The target is a substrate-binding domain-containing protein from the bacterium Sandarakinorhabdus limnophila, and the stretch used here may be just one domain of it. The binder is a nanobody, a single antibody domain that makes most of its contacts through three loops, CDR1, CDR2 and CDR3. Everything below, structures and outcomes alike, is computed; no assay has tested any of it.

Target sequence: MDAERVIARERLGLVGPPGLLHRPLRFPQDLTNLPVLLPAKGLDIRTGFDQLLDQAGIQPIILAEVDDMAMLRLLARSSDALTLVPPIVVKDELAAGTLVEVFTIPGLTEEFHAITQRRRFPNPLLRELLEG

Starting nanobody: QVQLQESGGGLVQAGGSLRVSCAASGRTSRIRTMAWFRQAPGKEREFLAAMNAAGAASYGDSVRGRFTISRDYAKNSVDLQLDGLRPEDTAVYYCAALEGYGIDIDEEDVAYWGQGTQVTVSS

In silico complex, binder last:
């Protein structure tokens, strides 16, 4: 029997290296011409994000789609693009200033679950982030 | 640190075409957007077109459909094709380089300017 309990709710944001934008991001219209890194389709956070963009008719330039938060963090560190991610996933980069959060997505959150017998993917980076 | 050099200006008859080019040199790795502006005597500088490193382009209203921005990888340049030229297109044409990805360009966002190339359209 799988037991599922929400242990954290984290907001979603757009993060990127400093200097990508000269002025504050107007969401979602400014995304049309920007390179982005996204969680893969089928993930709950991607579905919510896609709905916001579809409602506005916005299509960003998608550089990559990944299904692993650890890979998403590694690409965010090395790419000249905006990344859709919970900021806690990149907390060290935000603290160091090598990434900055340019926008918090209103009404969109990621739930972290304590699933003792069910994991969709091994994610040792997520484990480290939750433990501190 | 970044130098921009325009070329391709000159005298052309109304209805004619010109291609102006902008070569960037120096520390270009932080340049994310290239743009073209123009300034006629006694007028404010006017945005014409921009293209960012991801390939997105935008155009000013006065030139939409007549001017085309593109990259020329053989020349390592960003070009503006000027078609259907009219005497009111007479101006100095300036290349601009920006460090941000935005293609909705304010003049204040420009990090580097070229010296300009004269385009003169006669009737």
């Amino acid at each position: 029997m799988d037991a599922e309990r929400v242990i954290a709710r984290e907001r979603l944001g757009l993060v990127g290296p400093p200097g990508l934008l000269h002025r504050p991001l107007r969401f979602p219209q400014d995304l049309t011409n920007l390179p982005v890194l996204l969680p893969a389709k089928g993930l709950d956070i991607r579905t919510g994000f896609d709905q916001l963009l579809d409602q506005a008719g916005i299509q960003p330039i998608i550089l990559a789609e990944v299904d692993d938060m650890a890979m998403l963090r590694l690409l965010a560190r090395s790419s000249d693009a905006l990344t859709l991610v919970p900021p806690i996933v990149v907390k060290d980069e935000l603290a160091a200033g090598t990434l900055v959060e340019v926008f918090t997505i209103p009404g969109l959150t990621e739930e972290f679950h304590a699933i003792t017998q069910r994991r969709r993917f091994p994610n040792p980076l997520l484990r480290e982030l939750l433990e501190g | 640190q970044v130098q921009l050099q325009e070329s391709g200006g000159g005298l052309v008859q109304a209805g004619g075409s010109l291609r102006v080019s902008c070569a960037a040199s120096g520390r270009t790795s932080r340049i994310r957007t290239m743009a073209w502006f123009r300034q006629a005597p006694g007028k404010e500088r006017e945005f014409l077109a921009a293209m960012n490193a991801a390939g997105a382009a935008s155009y000013g209203d006065s030139v939409r459909g007549r001017f085309t921005i593109s990259r020329d990888y053989a020349k390592n340049s960003v070009d503006l094709q000027l078609d259907g030229l009219r005497p009111e297109d007479t101006a100095v044409y300036y290349c601009a380089a920006l460090e941000g990805y935005g293609i909705d360009i304010d003049e204040e966002d420009v990090a580097y300017w070229g010296q300009g190339t004269q385009v003169t359209v006669s009737s």

Residues are numbered straight along each chain as shown, not by an antibody scheme.

The site on the target is mostly loop. One stretch runs from Pro17 to Arg23, and a second includes Asp30, Asn33, Leu34 and Pro35, with Ile61 and Asp80 close by. It mixes greasy side chains (Leu20, Leu21, Leu34) with charged ones: Arg23 is positive, Asp30 and Asp80 negative.

In the starting model, the binder's Arg32 in CDR1 forms a salt bridge with target Asp80, and its side chain hydrogen-bonds to the backbone of Gly19. Asn52 in CDR2 reaches the backbone of Asn33, and Ala56 rests against that same residue. In CDR3, Tyr101 lies among Leu20, Leu34, Pro35 and Asp80, Ile103 touches Asn33, and Asp106 and Asp109 both pair with Arg23. Each round changes one or two binder residues in the running best, which at first is this starting design.

## Round 1: aspartate 109 to asparagine

This change sits late in CDR3. Applied to the running best, aspartate 109 to asparagine is predicted to disfavor binding. The original Asp109 packs against target His22 and forms a salt bridge with Arg23. The model gives no reliable placement for the asparagine, so its new contacts can't be read. A likely reason is charge: asparagine is close to aspartate in size but neutral, so it cannot form a salt bridge with Arg23. The starting design stays the running best.

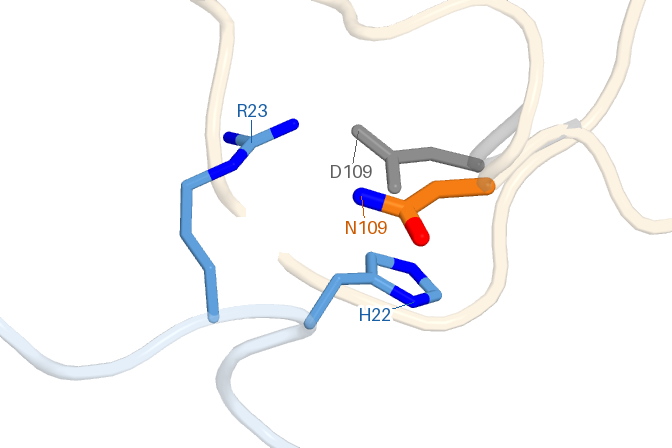
Aspartate 109 to asparagine, laid onto the earlier design's pose, with the old side chain in gray, the new one in orange and target residues His22 and Arg23 in blue. In every panel, a dashed line is a polar contact in that particular model; only those that persist from model to model count as bonds in the text.

## Round 2: arginine 32 to isoleucine, glycine 100 to leucine

One change is in CDR1, the other in CDR3. If the pair is tested, it should come out behind the running best, according to the model. Arg32 holds Asp80 and the backbone of Gly19, while Gly100 only grazes Gly19, Leu20 and His22. Neither new side chain is placed with any certainty. Isoleucine has no charge to offer Asp80, which may explain part of the loss, but the pair can't say how much leucine 100 contributes. The running best is unchanged.

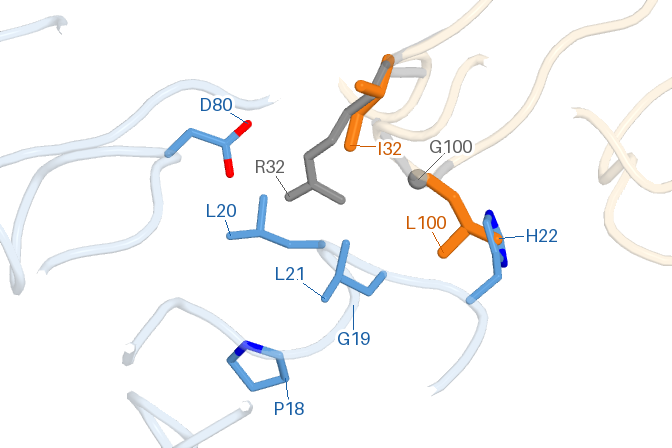
Arginine 32 to isoleucine and glycine 100 to leucine, laid onto the earlier design's pose, near target residues Gly19, Leu20, His22 and Asp80.

## Round 3: arginine 32 to histidine, tyrosine 101 to phenylalanine

Arg32 changes again, this time alongside its CDR3 neighbor at the site, Tyr101. The interface with the target after this pair of changes is predicted to be less stable. Before, both residues engage Asp80: Arg32 through its charge, Tyr101 through hydrogen bonding as well as packing. Tyr101 also lies against Leu20, Leu34 and Pro35. The new side chains have no dependable position. Phenylalanine keeps the aromatic ring but loses the hydroxyl, so weaker polar contact with Asp80 is a fair guess, though the two changes can't be separated. The pair is not carried forward.

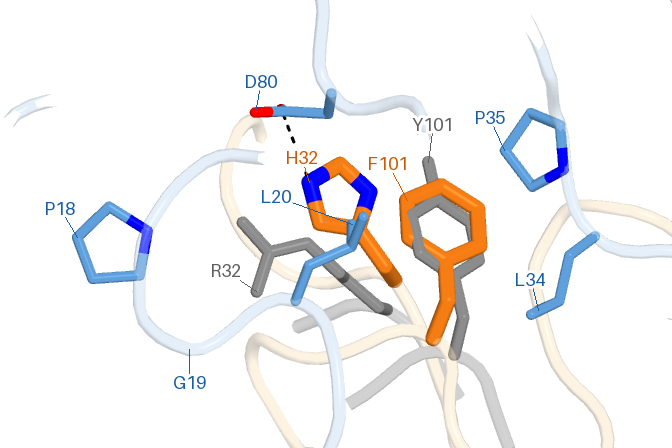
Arginine 32 to histidine and tyrosine 101 to phenylalanine, near target residues Gly19, Leu20, Leu34, Pro35 and Asp80.

## Round 4: glutamate 99 to tryptophan, aspartate 109 to leucine

Both changes fall in CDR3. Predicted binding verdict, with the two together in the binder: worsened. Glu99 makes only glancing contact with target Gly19 and His22, whereas Asp109 packs on His22 and pairs with Arg23. The model can't settle where the tryptophan or the leucine goes. Leucine, like asparagine in round 1, has no charge for Arg23, which is consistent with the result. Whether the large tryptophan also does harm is left open. The starting design remains the running best.

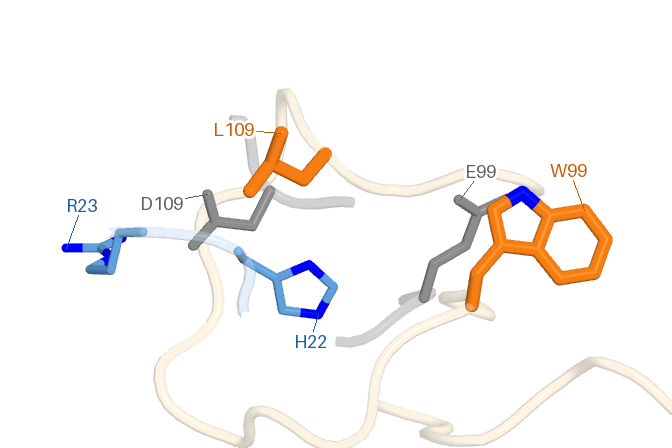
Glutamate 99 to tryptophan and aspartate 109 to leucine, near target residues His22 and Arg23.

## Round 5: aspartate 104 to tryptophan

Asp104 sits near the middle of CDR3. Aspartate 104 to tryptophan in the binder, when compared with the running best, is predicted to produce looser binding. The aspartate has only light contact with target Arg23 and Arg26, and the tryptophan has no trustworthy pose. Even without a firm contact, a negative charge suits a neighborhood with two arginines. Swapping it for a bulky neutral ring plausibly gives that up. The change is dropped.

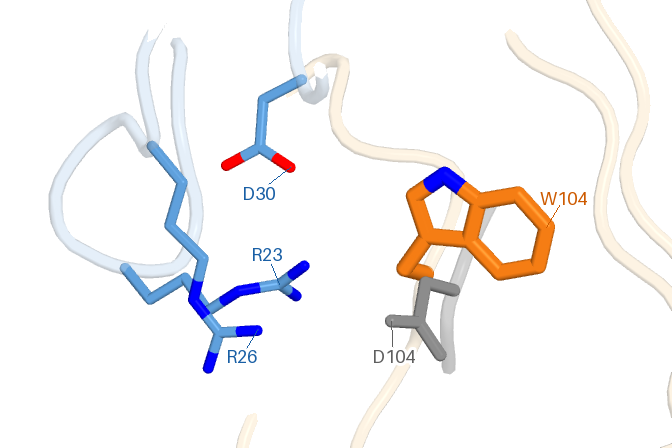
Aspartate 104 to tryptophan, near target residues Arg23, Arg26 and Asp30.

## Round 6: alanine 56 to glycine

This single change is in CDR2. The alanine 56 to glycine variant's affinity for the target is predicted to increase. Ala56 packs on target Asn33; Gly56 only brushes Asn33 and Ile61. So the model prefers the version with less contact here, and the contacts alone don't explain why. One possibility is that the smaller residue relieves some crowding against the target. The glycine is kept, and this variant becomes the running best.

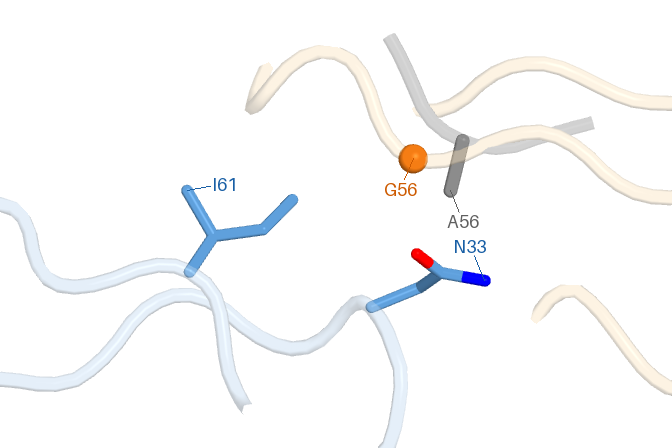
Alanine 56 to glycine, near target residues Asn33 and Ile61.

## Round 7: glycine 56 to isoleucine, glutamate 99 to aspartate

Position 56 changes again, now with Glu99 in CDR3. Applied to the running best, the pair is predicted to disfavor binding strongly. Gly56 lies lightly against Asn33 and Ile61, and Glu99 is still at the fringe near Gly19 and His22. Neither replacement is modelled clearly enough to read. Isoleucine is far larger than glycine, so crowding in CDR2 is a reasonable suspicion, while aspartate at least keeps the negative charge at 99. Still, the two were only seen together. The running best keeps Gly56 and Glu99.

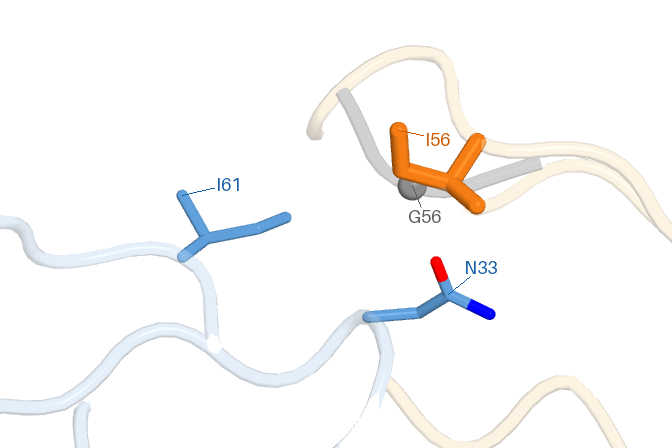
Glycine 56 to isoleucine, near target residues Asn33 and Ile61.

## Round 8: asparagine 52 to aspartate, tyrosine 101 to arginine

These changes touch CDR2 and CDR3. If the pair is tested, the prediction is that it should come out far behind the running best. Asn52's side chain hydrogen-bonds to the backbone of target Asn33. Tyr101 packs on Leu20, Pro35 and Asp80, hydrogen-bonds to Asp80, and pairs backbone to backbone with Leu20. The model finds no clear home for either new residue. Arginine could in principle attract Asp80, but it lacks the aromatic ring that rests against Leu20 and Pro35, which may matter more. The share due to aspartate 52 is unknown, and neither change is kept.

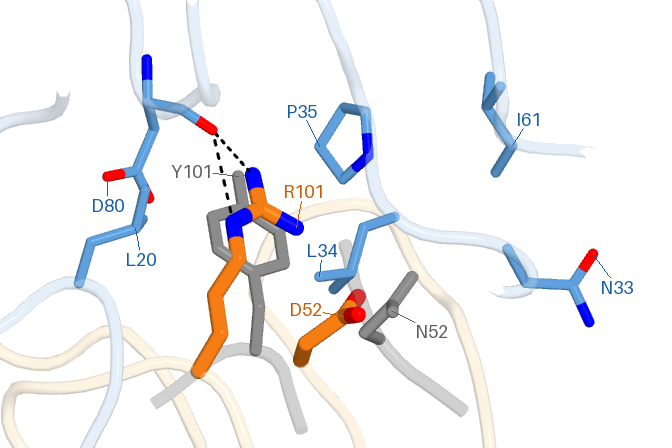
Asparagine 52 to aspartate and tyrosine 101 to arginine, near target residues Leu20, Asn33, Pro35 and Asp80.

## Round 9: glutamate 99 to serine, glycine 100 to phenylalanine

Two neighbors in CDR3 change together. The interface with the target after this pair is predicted to be much more stable. Ser99 does little, just brushing Gly19. Phe100, by contrast, packs on Leu21 and His22, where Gly100 offered only a backbone hydrogen bond to His22. The model also loses contacts elsewhere: Asp104 and Asp106 let go of Arg23, and Asp109 no longer packs on His22. The new aromatic surface against Leu21 and His22 is the likeliest source of the gain, though serine 99 may contribute. Both changes are carried forward in the new running best.

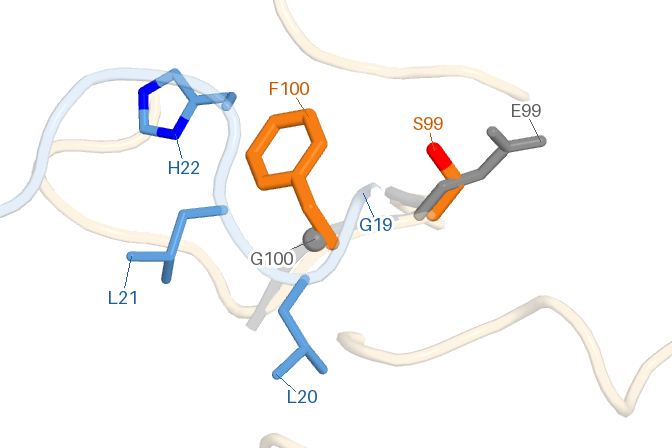
Glutamate 99 to serine and glycine 100 to phenylalanine, near target residues Gly19, Leu20, Leu21 and His22.

## Round 10: leucine 98 to phenylalanine, glycine 102 to valine

These CDR3 positions flank the stretch from 99 to 101. Predicted binding verdict, with both changes in the binder: improved. Neither Leu98 nor Gly102 has a lasting contact with the target, and neither do Phe98 and Val102. The contacts therefore don't account for the gain. Valine is less flexible than glycine, so a steadier loop is one possible reason, but nothing here tests it. Both changes join the running best.

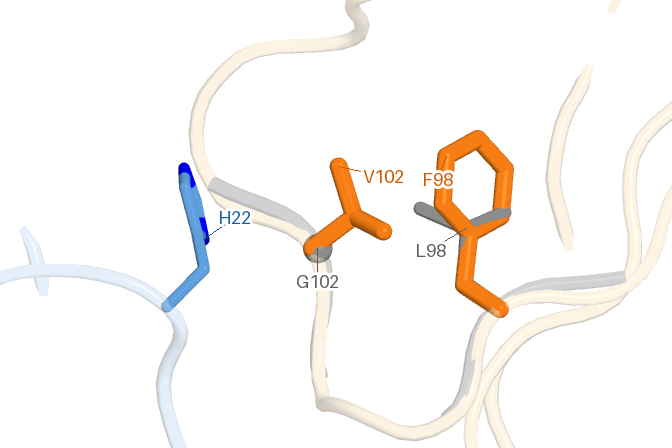
Leucine 98 to phenylalanine and glycine 102 to valine, with target residue His22.

## Round 11: valine 102 to isoleucine, isoleucine 103 to glycine

The next pair is again in CDR3. Together in the binder, and compared with the running best, these changes are predicted to produce much looser binding. Ile102 gains a good deal, packing on Leu21, Arg23, Asp30 and Leu34 and pairing by backbone with Leu20 and His22. Gly103 gives up the packing Ile103 had on Leu21, Arg23 and Asp30. Elsewhere, Ala57 loses its backbone hydrogen bond to Asn33 and Phe100 comes off Leu21. Glycine has no side chain to fill the space isoleucine held, a plausible cost that the new contacts at 102 don't repay. The running best stands.

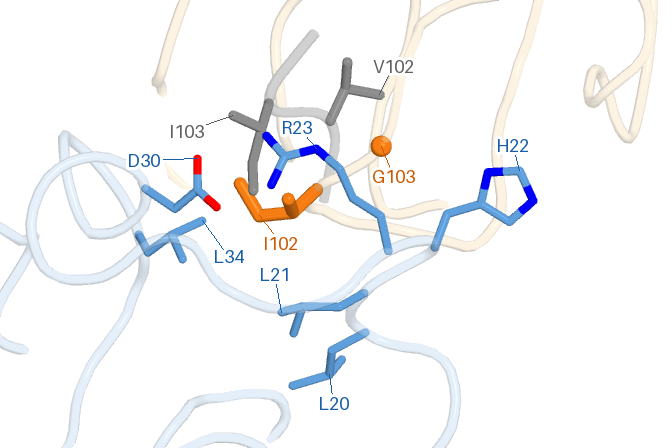
Valine 102 to isoleucine and isoleucine 103 to glycine, near target residues Leu21, His22, Arg23, Asp30 and Leu34.

## Round 12: isoleucine 103 to leucine

Position 103 now changes alone. The isoleucine 103 to leucine variant's predicted affinity for the target is maintained. Leu103 keeps the contacts with Leu21, Arg23 and Asp30 and adds His22 and Leu34, while Asp104 also draws closer to His22. The extra contacts bring no predicted gain. Leucine is a greasy side chain of the same size, which fits a level result. With no advantage shown, isoleucine stays.

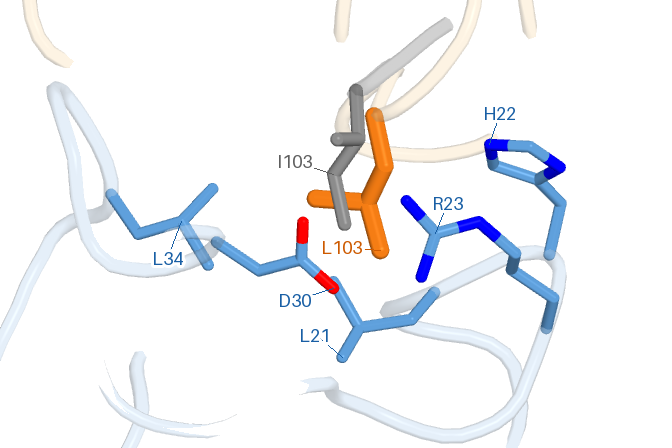
Isoleucine 103 to leucine, near target residues Leu21, His22, Arg23, Asp30 and Leu34.

## Round 13: isoleucine 103 to valine

The same position takes a slightly smaller side chain. Applied to the running best, isoleucine 103 to valine is predicted to be binding-neutral. Val103 packs on Asp30 and Leu34 but no longer on Leu21 or Arg23. It remains branched and greasy, which may be enough at this spot. Isoleucine is again retained.

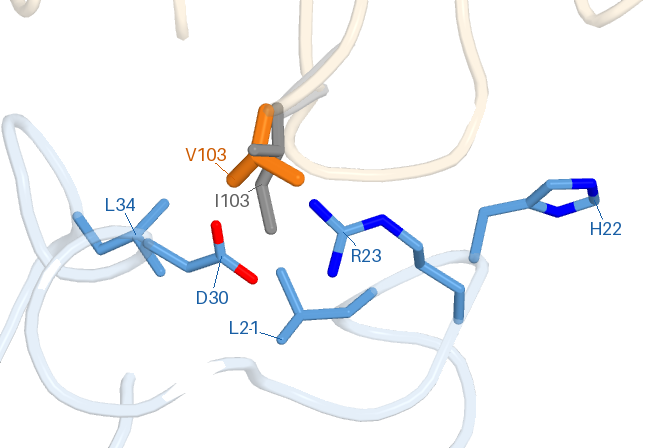
Isoleucine 103 to valine, near target residues Leu21, Arg23, Asp30 and Leu34.

## Round 14: alanine 54 to glutamine, glycine 56 to aspartate

Both changes are in CDR2. If they are tested together, they should come out far behind the running best, the model predicts. Ala54 packs on Pro35 and Ile61; Gln54 keeps only Pro35. Asp56 brushes Asn33 and Ile61 much as Gly56 does, but nearby Ala57 loses its backbone hydrogen bond to Asn33. Putting larger, polar side chains beside Pro35 and Ile61 is a plausible fault, shared in some unknown proportion. Neither is kept.

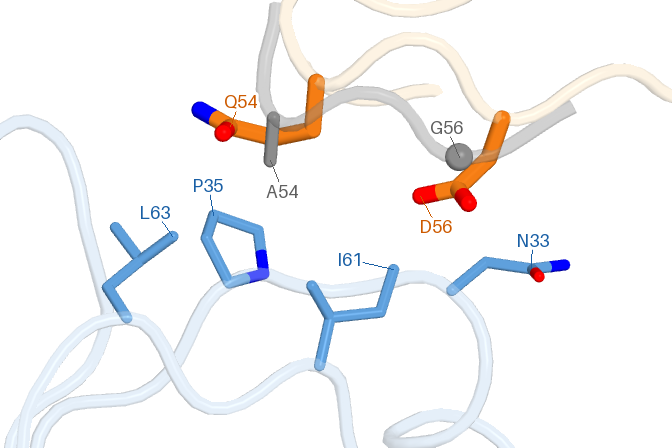
Alanine 54 to glutamine and glycine 56 to aspartate, near target residues Asn33, Pro35 and Ile61.

## Round 15: arginine 32 to methionine, aspartate 104 to glutamine

This round pairs CDR1 with CDR3. The interface with the target after both changes is predicted to be less stable. Arg32 loses its salt bridge with Asp80 and its hold on Gly19, leaving Met32 packed on Asp80 alone. Asp104, which in the running best forms a salt bridge with Arg23, becomes a glutamine that merely skims it. Tyr101 picks up contact with Asp80, and Asp106 pairs with Arg23, but this seems not to make up the difference. Both replacements remove a charge that faces its opposite on the target, a likely reason for the loss. The running best holds.

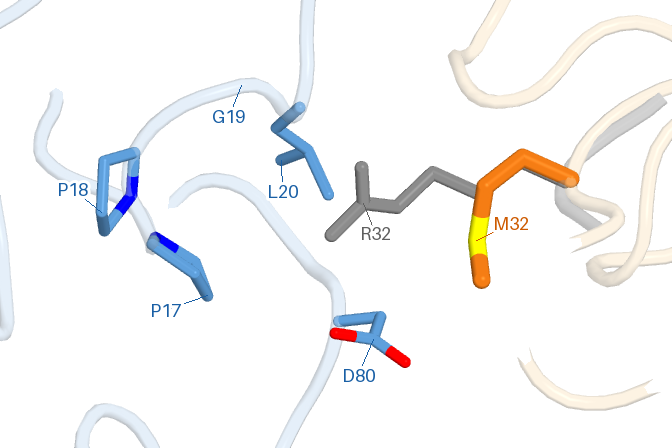
Arginine 32 to methionine, near target residues Gly19, Leu20 and Asp80.

## Round 16: alanine 54 to proline, valine 102 to asparagine

CDR2 and CDR3 change together. Predicted binding verdict, with both in the binder: worsened, and by a wide margin. Pro54 keeps the packing on Pro35 and Ile61. Asn102 even gains packing on Leu21 and His22 and hydrogen bonds to His22, and Tyr101 adds contacts with Asp80. Against that, Ala57 loses its hydrogen bond to Asn33, Tyr101 leaves Leu34, and Ile103 leaves Arg23. The tally of contacts doesn't explain so large a drop, and the pair hides which change matters more. Neither is carried forward.

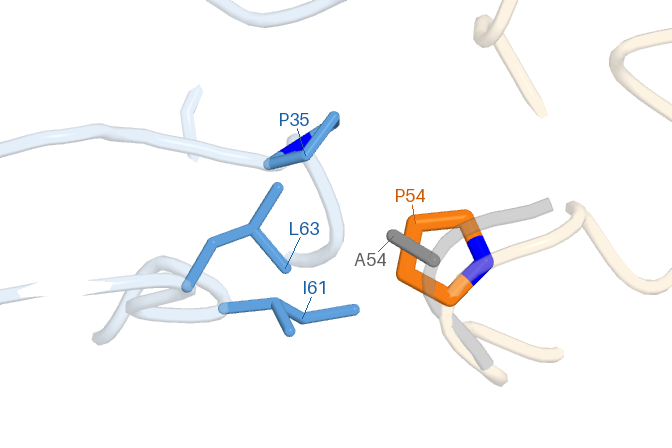
Alanine 54 to proline, near target residues Pro35 and Ile61.

## Round 17: aspartate 109 to serine

Position 109 returns, alone. Aspartate 109 to serine in the binder, when compared with the running best, is predicted to produce equivalent binding. In this design Asp109 only touches His22 lightly, and Ser109 has no lasting contact at all. The salt bridge with Arg23 seen in the starting design is already absent, so there is probably little left to lose. The aspartate stays.

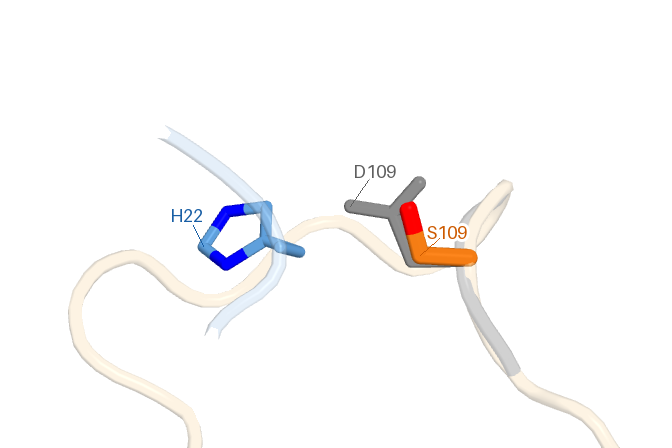
Aspartate 109 to serine, near target residue His22.

## What this target wants from a binder

The overall best is the design from round 10. It differs from the start by glycine 56, phenylalanine 98, serine 99, phenylalanine 100 and valine 102, and is predicted to bind far better.

Final nanobody: QVQLQESGGGLVQAGGSLRVSCAASGRTSRIRTMAWFRQAPGKEREFLAAMNAAGGASYGDSVRGRFTISRDYAKNSVDLQLDGLRPEDTAVYYCAAFSFYVIDIDEEDVAYWGQGTQVTVSS

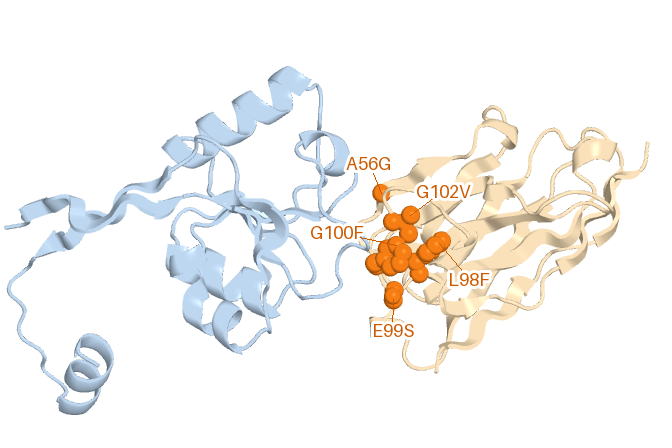
The whole final complex, with the target in pale blue, the binder in pale orange and the side chains that differ from the start as orange spheres.

The predictions favor a binder that meets both the greasy and the charged parts of this site. At 100, an aromatic side chain against Leu21 and His22 looks valuable, though it arrived with serine 99; leucine there, tried beside the loss of Arg32, did not help. At 101, tyrosine is the safe choice, since both replacements came out behind, each with a partner. At 103, isoleucine, leucine and valine are interchangeable, while glycine is best avoided, with the caveat that it was tested alongside another change.

Charge matters too. Keep arginine at 32 to face Asp80: isoleucine, histidine and methionine all fell short, always in pairs. Keep aspartate at 104 near Arg23, where tryptophan alone was worse. Position 109 depends on its surroundings, mattering when it pairs with Arg23 and hardly at all once that contact is gone.

In CDR2, keep 56 small: glycine beat alanine outright, and isoleucine and aspartate sat in pairs that did much worse. Alanine 54 and asparagine 52 are best left alone, though neither was tested by itself. It is also worth watching Ala57's backbone hydrogen bond to Asn33, which disappears in three of the variants with large predicted losses. Finally, more contacts did not reliably mean a better prediction, as rounds 11 and 16 show.